# Minibinder mutants against a Roseobacteraceae cupin domain-containing protein

Target, a cupin domain-containing protein from Roseobacteraceae: MKPWIKTGLMVAALATAAMSAQARNVLIENGPDGHPIVTPMPATSVDEIPDIGGLPNKRFLYGTIGGIESAVNVRFGRVEPYGYIAEHEGNSNYVLYVVRGSGSLVNTDGEGNEVSRYEFSAGDVITFRPYTMHYWENGGEVWEFIGVEQRDAQ

Starting binder: PTIIEEMENQTLESALRRMRRLLGRLGKDDAMKELEKFVANPSKENYEKIKKLGEKVAGEIKSEKKRELYEKFIKTILIHFEDIYKKQ

This is the structural model for those sequences.
């Protein structure tokens, strides 16, 4: 197979896979007759988050993909290769599931100094208690995660 | 609220918590109390006062690393209230 043909086929395959991977958003609730119906919802999206607490991120996208009112928010995060998420802490319990990729979770003293480290990979579940200071270093592949964030009670 | 609005609120909250830790370790609790008074009741007059206090405190921090963190946190906090300054 000629080199340019292999290259063209590989590009076409990647584009096709990306187009076919678009997720849909649906709501299931009982209709007026008391039976469940499927309602299409607007697609979820992410936004680039340029900083946390005045410290810059690099190539970090984040958004809300769902939730349970008064209980949890469901978040989706994506960090491009060699990106990072600046040192921060959350103010609630947060469960993070690594959808794909691998990298480093670096726990700190709040001044950027490492106190412990965890090398994460796809399938990992990481639970943060409130006010645990950390930053993230991504490696050479896309890292994606789902976060379940506890919401404040009324 | 949108995710951008939520992240902006988290950014202010995070900057304030980190500033409290930093100023506490530096023995500058009085400066932190003044900052908290401003955040609780912002005004154009108090905004200018906090900017001046912020510059004074930055000059008192000897560690370059801690001063750099302080500068980023105080800038983030002041930016959140910049609209008050521009509207008055």
């Amino acid at each position: 197979m000629k080199p340019w043909i292999k290259t063209g086929l590989m590009v076409a395959a990647l584009a096709t896979a990306a187009m076919s991977a678009q997720a849909r958003n649906v709501l299931i609730e009982n209709g007026p007759d008391g039976h469940p119906i499927v309602t299409p919802m607007p697609a979820t999206s992410v936004d680039e988050i340029p900083d946390i607490g005045g410290l810059p991120n690099k190539r970090f996208l984040y958004g809300t993909i769902g939730g349970i009112e008064s209980a949890v928010n469901v978040r989706f995060g994506r960090v491009e290769p060699y990106g990072y998420i600046a040192e921060h802490e959350g103010n609630s319990n947060y469960v993070l599931y690594v959808v794909r990729g691998s990298g480093s979770l670096v726990n700190t003293d709040g001044e950027g100094n490492e106190v412990s480290r965890y090398e994460f990979s796809a399938g990992d579940v990481i639970t943060f208690r409130p006010y645990t200071m950390h930053y993230w270093e991504n490696g050479g592949e896309v890292w994606e995660f789902i976060g379940v964030e506890q919401r404040d009670a009324q | 609220p949108t995710i951008i609005e939520e992240m902006e609120n988290q950014t202010l909250e995070s900057a304030l918590r980190r500033m409290r830790r930093l100023l506490g370790r530096l023995g500058k609790d009085d400066a932190m109390k003044e900052l908290e008074k401003f955040v609780a009741n912002p005004s154009k007059e108090n905004y200018e006062k906090i900017k001046k206090l912020g510059e004074k405190v930055a000059g008192e921090i000897k560690s370059e690393k801690k001063r750099e963190l302080y500068e980023k946190f105080i800038k983030t906090i002041l930016i959140h209230f910049e609209d008050i300054y521009k509207k008055q």

Every structure, and every gain, loss or lack of change described here, was computed rather than measured.

## Helix 1 and the target's polar residues

The first mutant was R18Y, made with the starting binder as template. Binder Arg18, on helix 1, formed a salt bridge with target Glu87, hydrogen-bonded to the backbone of Glu87 and Gly110, and lay against Met133. Predicted affinity fell, and the mutant could not be placed reliably on the target. Tyrosine has no positive charge and fewer hydrogen-bond donors, so it probably could not serve these acidic loops as arginine had.

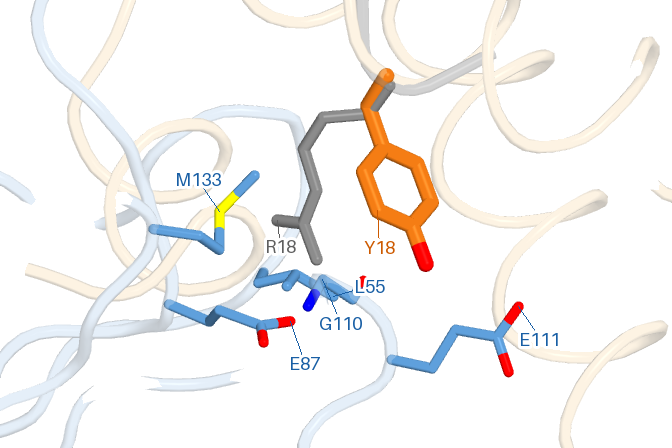
R18Y (old side chain gray, new one orange) laid onto the template's pose, with target Glu87, Gly110 and Met133 in blue. Each close-up shows one of several predicted models, with close polar atoms joined by dashes; only those that persist from model to model count as bonds in the text.

R18W+K65E replaced the same arginine along with binder Lys65, a helix 4 residue that only grazed target Glu111 and Asn113. The pair was predicted to be damaging, and its binding mode was uncertain. Tryptophan could not form the Glu87 salt bridge, and a glutamate near Glu111 might have been repelled, but the two effects could not be separated.

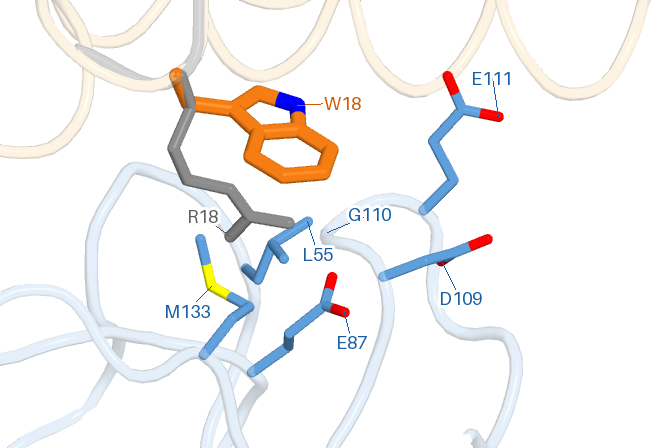
R18W laid onto the template's pose, near target Glu87, Gly110 and Met133.

E6Q altered binder Glu6, which sat early in helix 1 and formed a salt bridge with Arg75 on a target strand. The mutation was predicted to be tolerated, with no real gain, and the template stayed unchanged. No dependable pose emerged. Glutamine keeps glutamate's length and can still hydrogen-bond, so the charge itself may have mattered little.

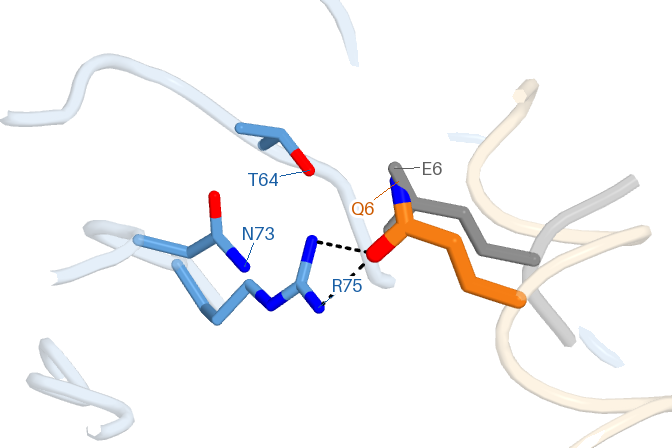
E6Q with target Thr64, Asn73 and Arg75.

In Q10W+K65Q, both original residues were marginal contacts: binder Gln10 brushed target Arg75 and Glu149, and Lys65 brushed Glu111 and Asn113. This mutant came out behind in the prediction, with its position on the target unresolved. A bulky indole may have fitted poorly, or the lysine's charge may have been useful, though such faint contacts explained little.

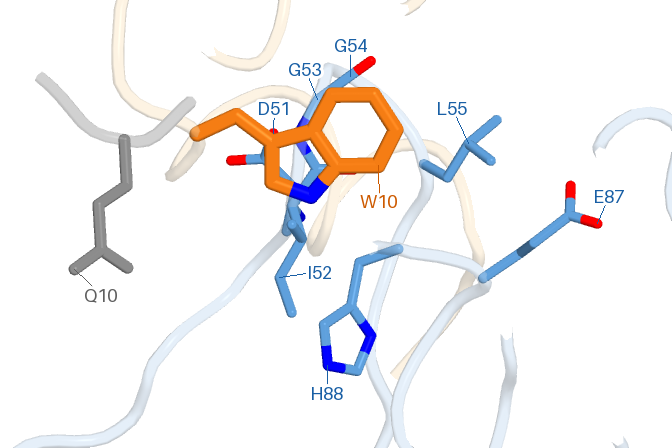
Q10W laid onto the template's pose, near target Ile52, Leu55, Glu87 and His88.

E6R+M7R changed two neighbors on helix 1. Binder Glu6 paired with target Arg75, while Met7 rested on Ile49, Ile52 and Tyr62. The predicted effect was negative, and no trustworthy complex was obtained. Either mutation could have been responsible, since one would bring a positive charge toward Arg75 and the other would put a charge on a hydrophobic patch.

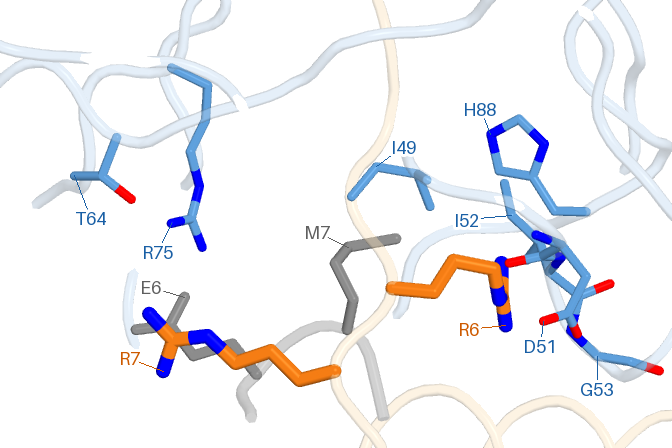
E6R+M7R laid onto the template's pose, with target Ile49, Ile52 and Arg75.

R21G+K65R removed the side chain of binder Arg21, a salt-bridge partner of target Glu89, and exchanged the lysine near Glu111 for another basic residue. By the model, the mutant was less likely to bind, and its orientation was unclear. Glycine would forfeit the salt bridge and tends to loosen a helix, although K65R could also have contributed.

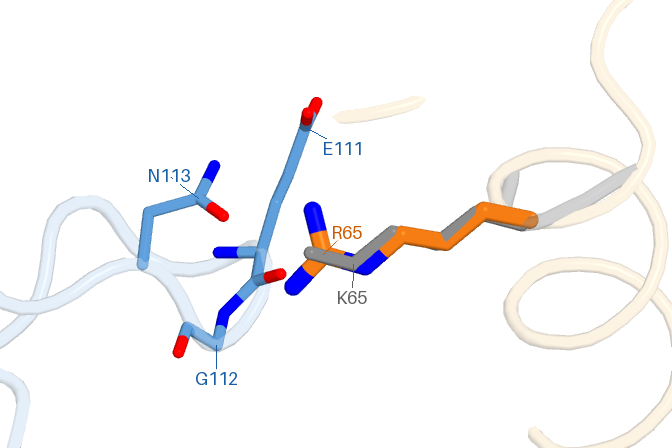
K65R laid onto the template's pose, beside target Glu111, Gly112 and Asn113.

## Helix 4 and the Arg75 contact

T76I changed binder Thr76, which lay on helix 4 against Gly53 in a target loop. Predicted affinity rose, and this mutant became the template. Ile76 rested on the same glycine. Because glycine leaves its backbone exposed, a larger nonpolar side chain may have covered it better without burying a hydroxyl. Isoleucine also suits a helix somewhat better than threonine does.

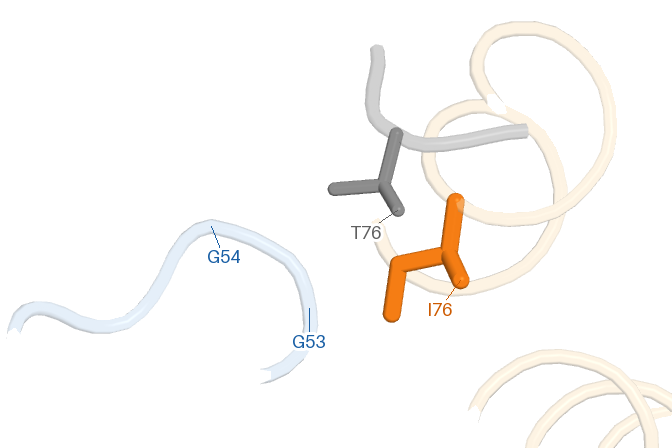
T76I against target Gly53 and Gly54.

E6M+K72G was made on this new template. Binder Glu6 still paired with target Arg75 but also sat close to the like-charged Glu149, and Lys72 on helix 4 lightly touched Leu55 and Glu87. The mutant came out far behind in the prediction and had no well-defined pose. Methionine would give up the polar contact with Arg75, and glycine might weaken helix 4. Neither was tested alone.

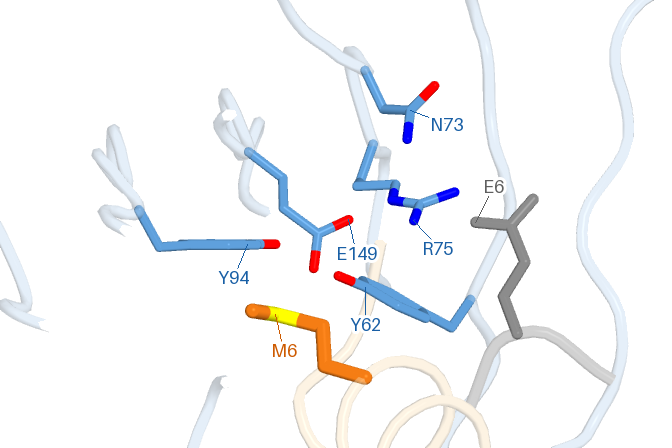
E6M laid onto the template's pose, with target Tyr62, Arg75 and Glu149.

E6D shortened the binder side chain between target Arg75 and Glu149 by one carbon while keeping its charge. This was predicted to be damaging, and the placement was doubtful. Aspartate may have reached Arg75 less easily, and it is a poorer helix former. Since glutamine had been tolerated on the starting binder, length or helix preference seemed to count for more than charge.

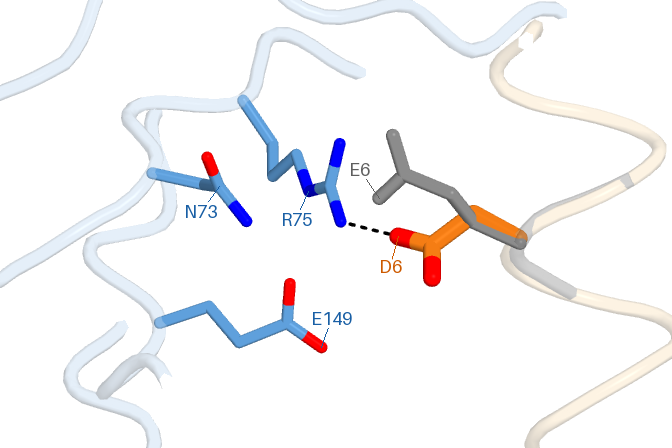
E6D with target Asn73, Arg75 and Glu149.

L69Y put an aromatic ring in place of binder Leu69, a helix 4 residue that made only slight contact with target Glu111 in this template. Predicted affinity fell sharply, and the model found no convincing arrangement. So light a contact did not account for the size of the drop. Tyrosine may have crowded the target loop or disturbed the binder's own packing.

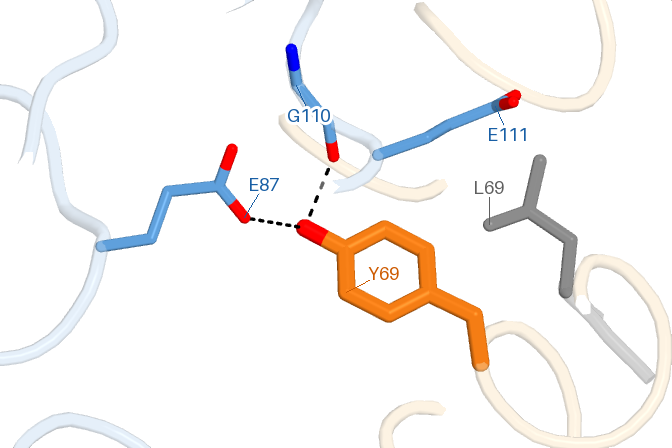
L69Y near target Glu87, Gly110 and Glu111.

## Helix 1 at the hydrophobic patch and acidic loops

M7R+R18K altered two separate parts of helix 1. Binder Met7 lay on target Ile49, Ile52 and Tyr62, while Arg18 in this template hydrogen-bonded to the Gly110 backbone and leaned on Met133. The predicted effect was strongly negative, with no reliable docking. Arg7 would again bring charge to a nonpolar surface, and Lys18 might not reproduce arginine's hydrogen bonding.

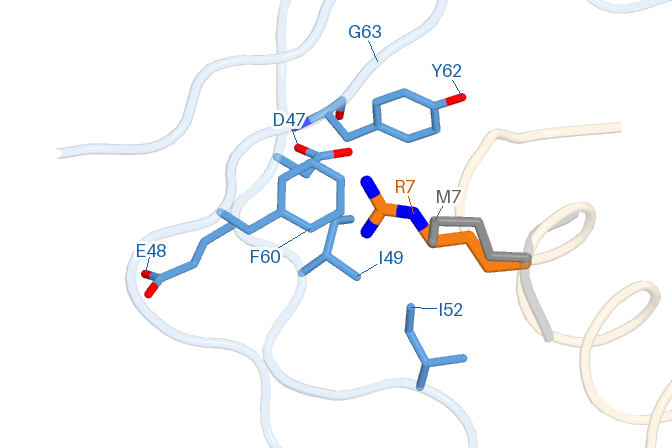
M7R laid onto the template's pose, among target Ile49, Ile52, Phe60 and Tyr62.

E13R+R18H replaced binder Glu13, which touched and hydrogen-bonded to target Asn91, together with the arginine at Gly110 and Met133. The model made this mutant much less likely to bind and could not settle on its placement. Arginine cannot accept a side-chain hydrogen bond as glutamate does, and histidine is shorter than arginine and mostly uncharged. Both contacts may therefore have suffered.

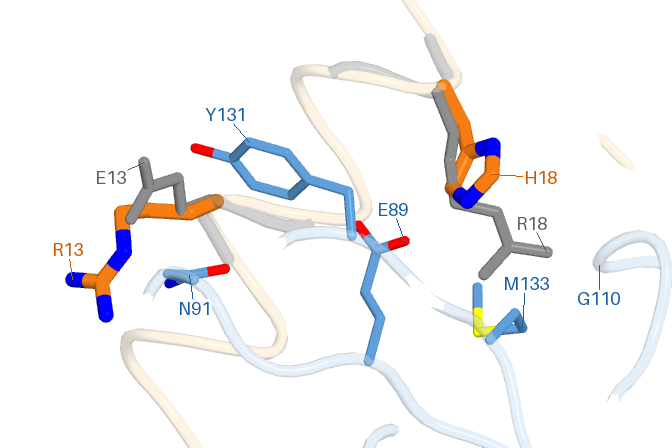
E13R+R18H laid onto the template's pose, with target Asn91, Gly110 and Met133.

R18K was then tested alone, retaining a positive charge where binder Arg18 met target Gly110 and Met133. It came out behind in the prediction. Lys18 made no hydrogen bond to Gly110 and scarcely reached Met133. Charge alone thus appeared insufficient, and the site probably favored arginine's long reach and flat, donor-rich guanidinium group, a combination none of the replacements offered. The loss was smaller than for M7R+R18K, suggesting that Arg7 had carried a cost of its own.

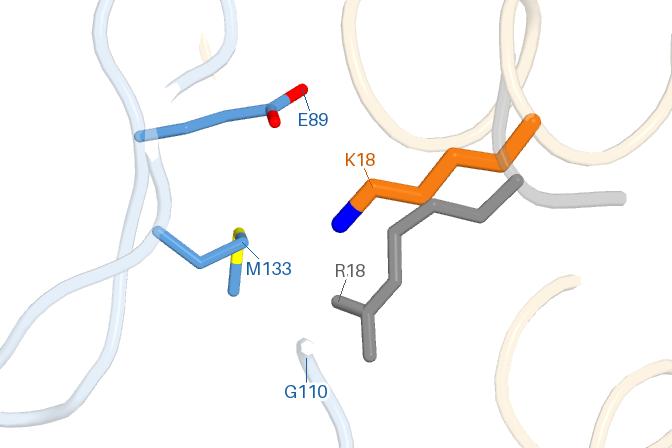
R18K with target Glu89, Gly110 and Met133.

R17V changed the adjacent binder residue, Arg17, which formed a salt bridge with target Glu89 and lay along Tyr131. The mutation was predicted to be severely damaging, and left the binding geometry undetermined. Valine is short, uncharged and less comfortable in a helix, so it probably lost both the ion pair and the contact with the aromatic ring.

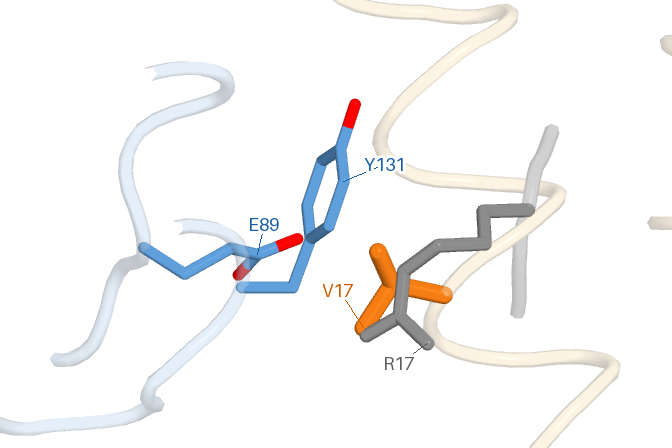
R17V with target Glu89 and Tyr131.

## The surface around target Ile52

M7W+I74M enlarged binder residue 7, whose methionine covered target Ile49, Ile52 and Tyr62, and changed Ile74, a helix 4 residue with no persistent target contact. Predicted affinity rose substantially, and the double mutant became the template.

Trp7 kept Ile52 and Tyr62 as partners and extended to Phe60, Ile85 and His88, though it no longer lay on Ile49 in this model. Elsewhere, binder Ile4 gained contact with target Pro50, Glu8 with Ile52, and Ile76 with Leu55, while Ile3 lost contact with Gly63 and Arg75. The broad indole probably filled this largely hydrophobic hollow better than methionine, consistent with the poor predictions for arginine there. Met74 still had no steady contact, but it could have acted through the binder's fold, so the gain could not be assigned to Trp7 alone.

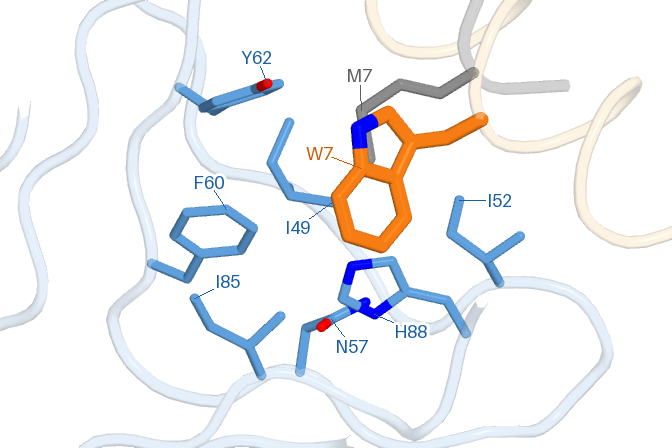
M7W among target Ile52, Phe60, Tyr62, Ile85 and His88.

H80V changed binder His80, another helix 4 residue without lasting contact with the target. The predicted effect was positive, and the mutation was kept. Val80 just reached target Ile52 and Gly53, while binder Ile76 lost its contact with Gly53 and Lys72 lost a salt bridge it had made with Glu87 in the template. These shifts did not clearly explain the gain. A compact nonpolar residue may simply have let helix 4 sit better beside the loop.

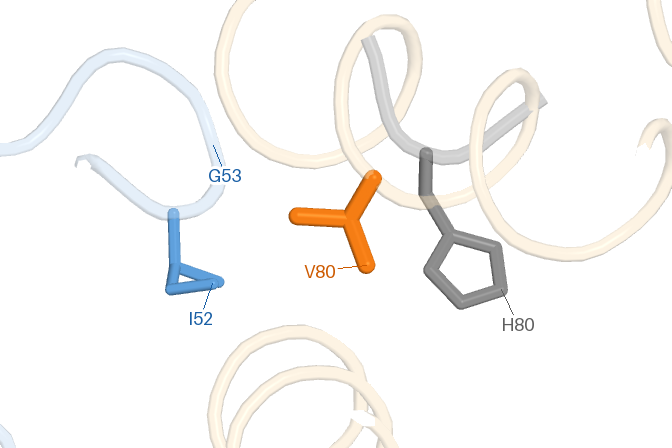
H80V near target Ile52 and Gly53.

## What the target wants from a binder

The best design overall was M7W+I74M+T76I+H80V. It came out far ahead of the starting binder in the prediction, and its interface was modelled with confidence.

Final binder: PTIIEEWENQTLESALRRMRRLLGRLGKDDAMKELEKFVANPSKENYEKIKKLGEKVAGEIKSEKKRELYEKFMKIILIVFEDIYKKQ

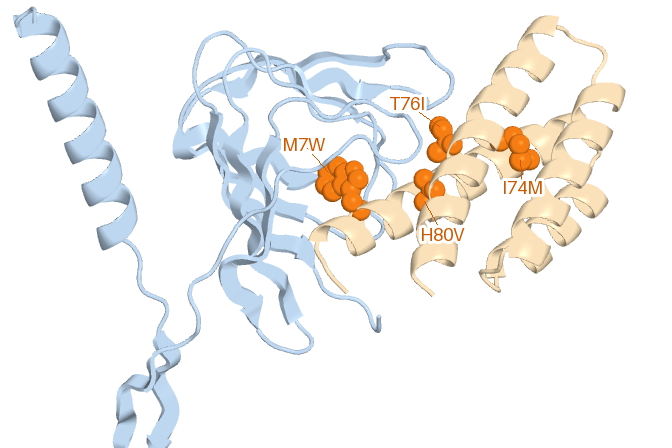
The final complex, with the target pale blue, the binder pale orange and the side chains that differ from the start as orange spheres.

The predictions favored nonpolar coverage of the target surface around Ile52. In the final model, binder Trp7 contacted Ile49, Ile52, Phe60, Tyr62, Ile85 and His88, making a large aromatic the preferred choice there, with the caveat that it arrived together with Met74. Binder Ile3 and Ile4 lay nearby on target Tyr62 and Pro50. On helix 4, aliphatic residues were favored at 76 and 80, with Ile76 on target Leu55 and Ile79 on Gly53.

At the acidic loops, the predictions favored arginine at binder positions 17 and 18. Arg17 joined target Glu89 and Tyr131, and Arg18 engaged Glu87, the Gly110 backbone and Met133. Other polar contacts, not tested individually, linked binder Glu13 to target Asn91, Ser14 to Glu89, and Arg25 to Glu111. Facing target Arg75, position 6 accepted either glutamate or glutamine.

The substitutions to avoid, by the model, were valine at 17, tyrosine or even lysine at 18, aspartate at 6 and tyrosine at 69. Arginine at 7 and glycine at the helical positions 21 and 72 also looked unfavorable, though each was seen only in double mutants.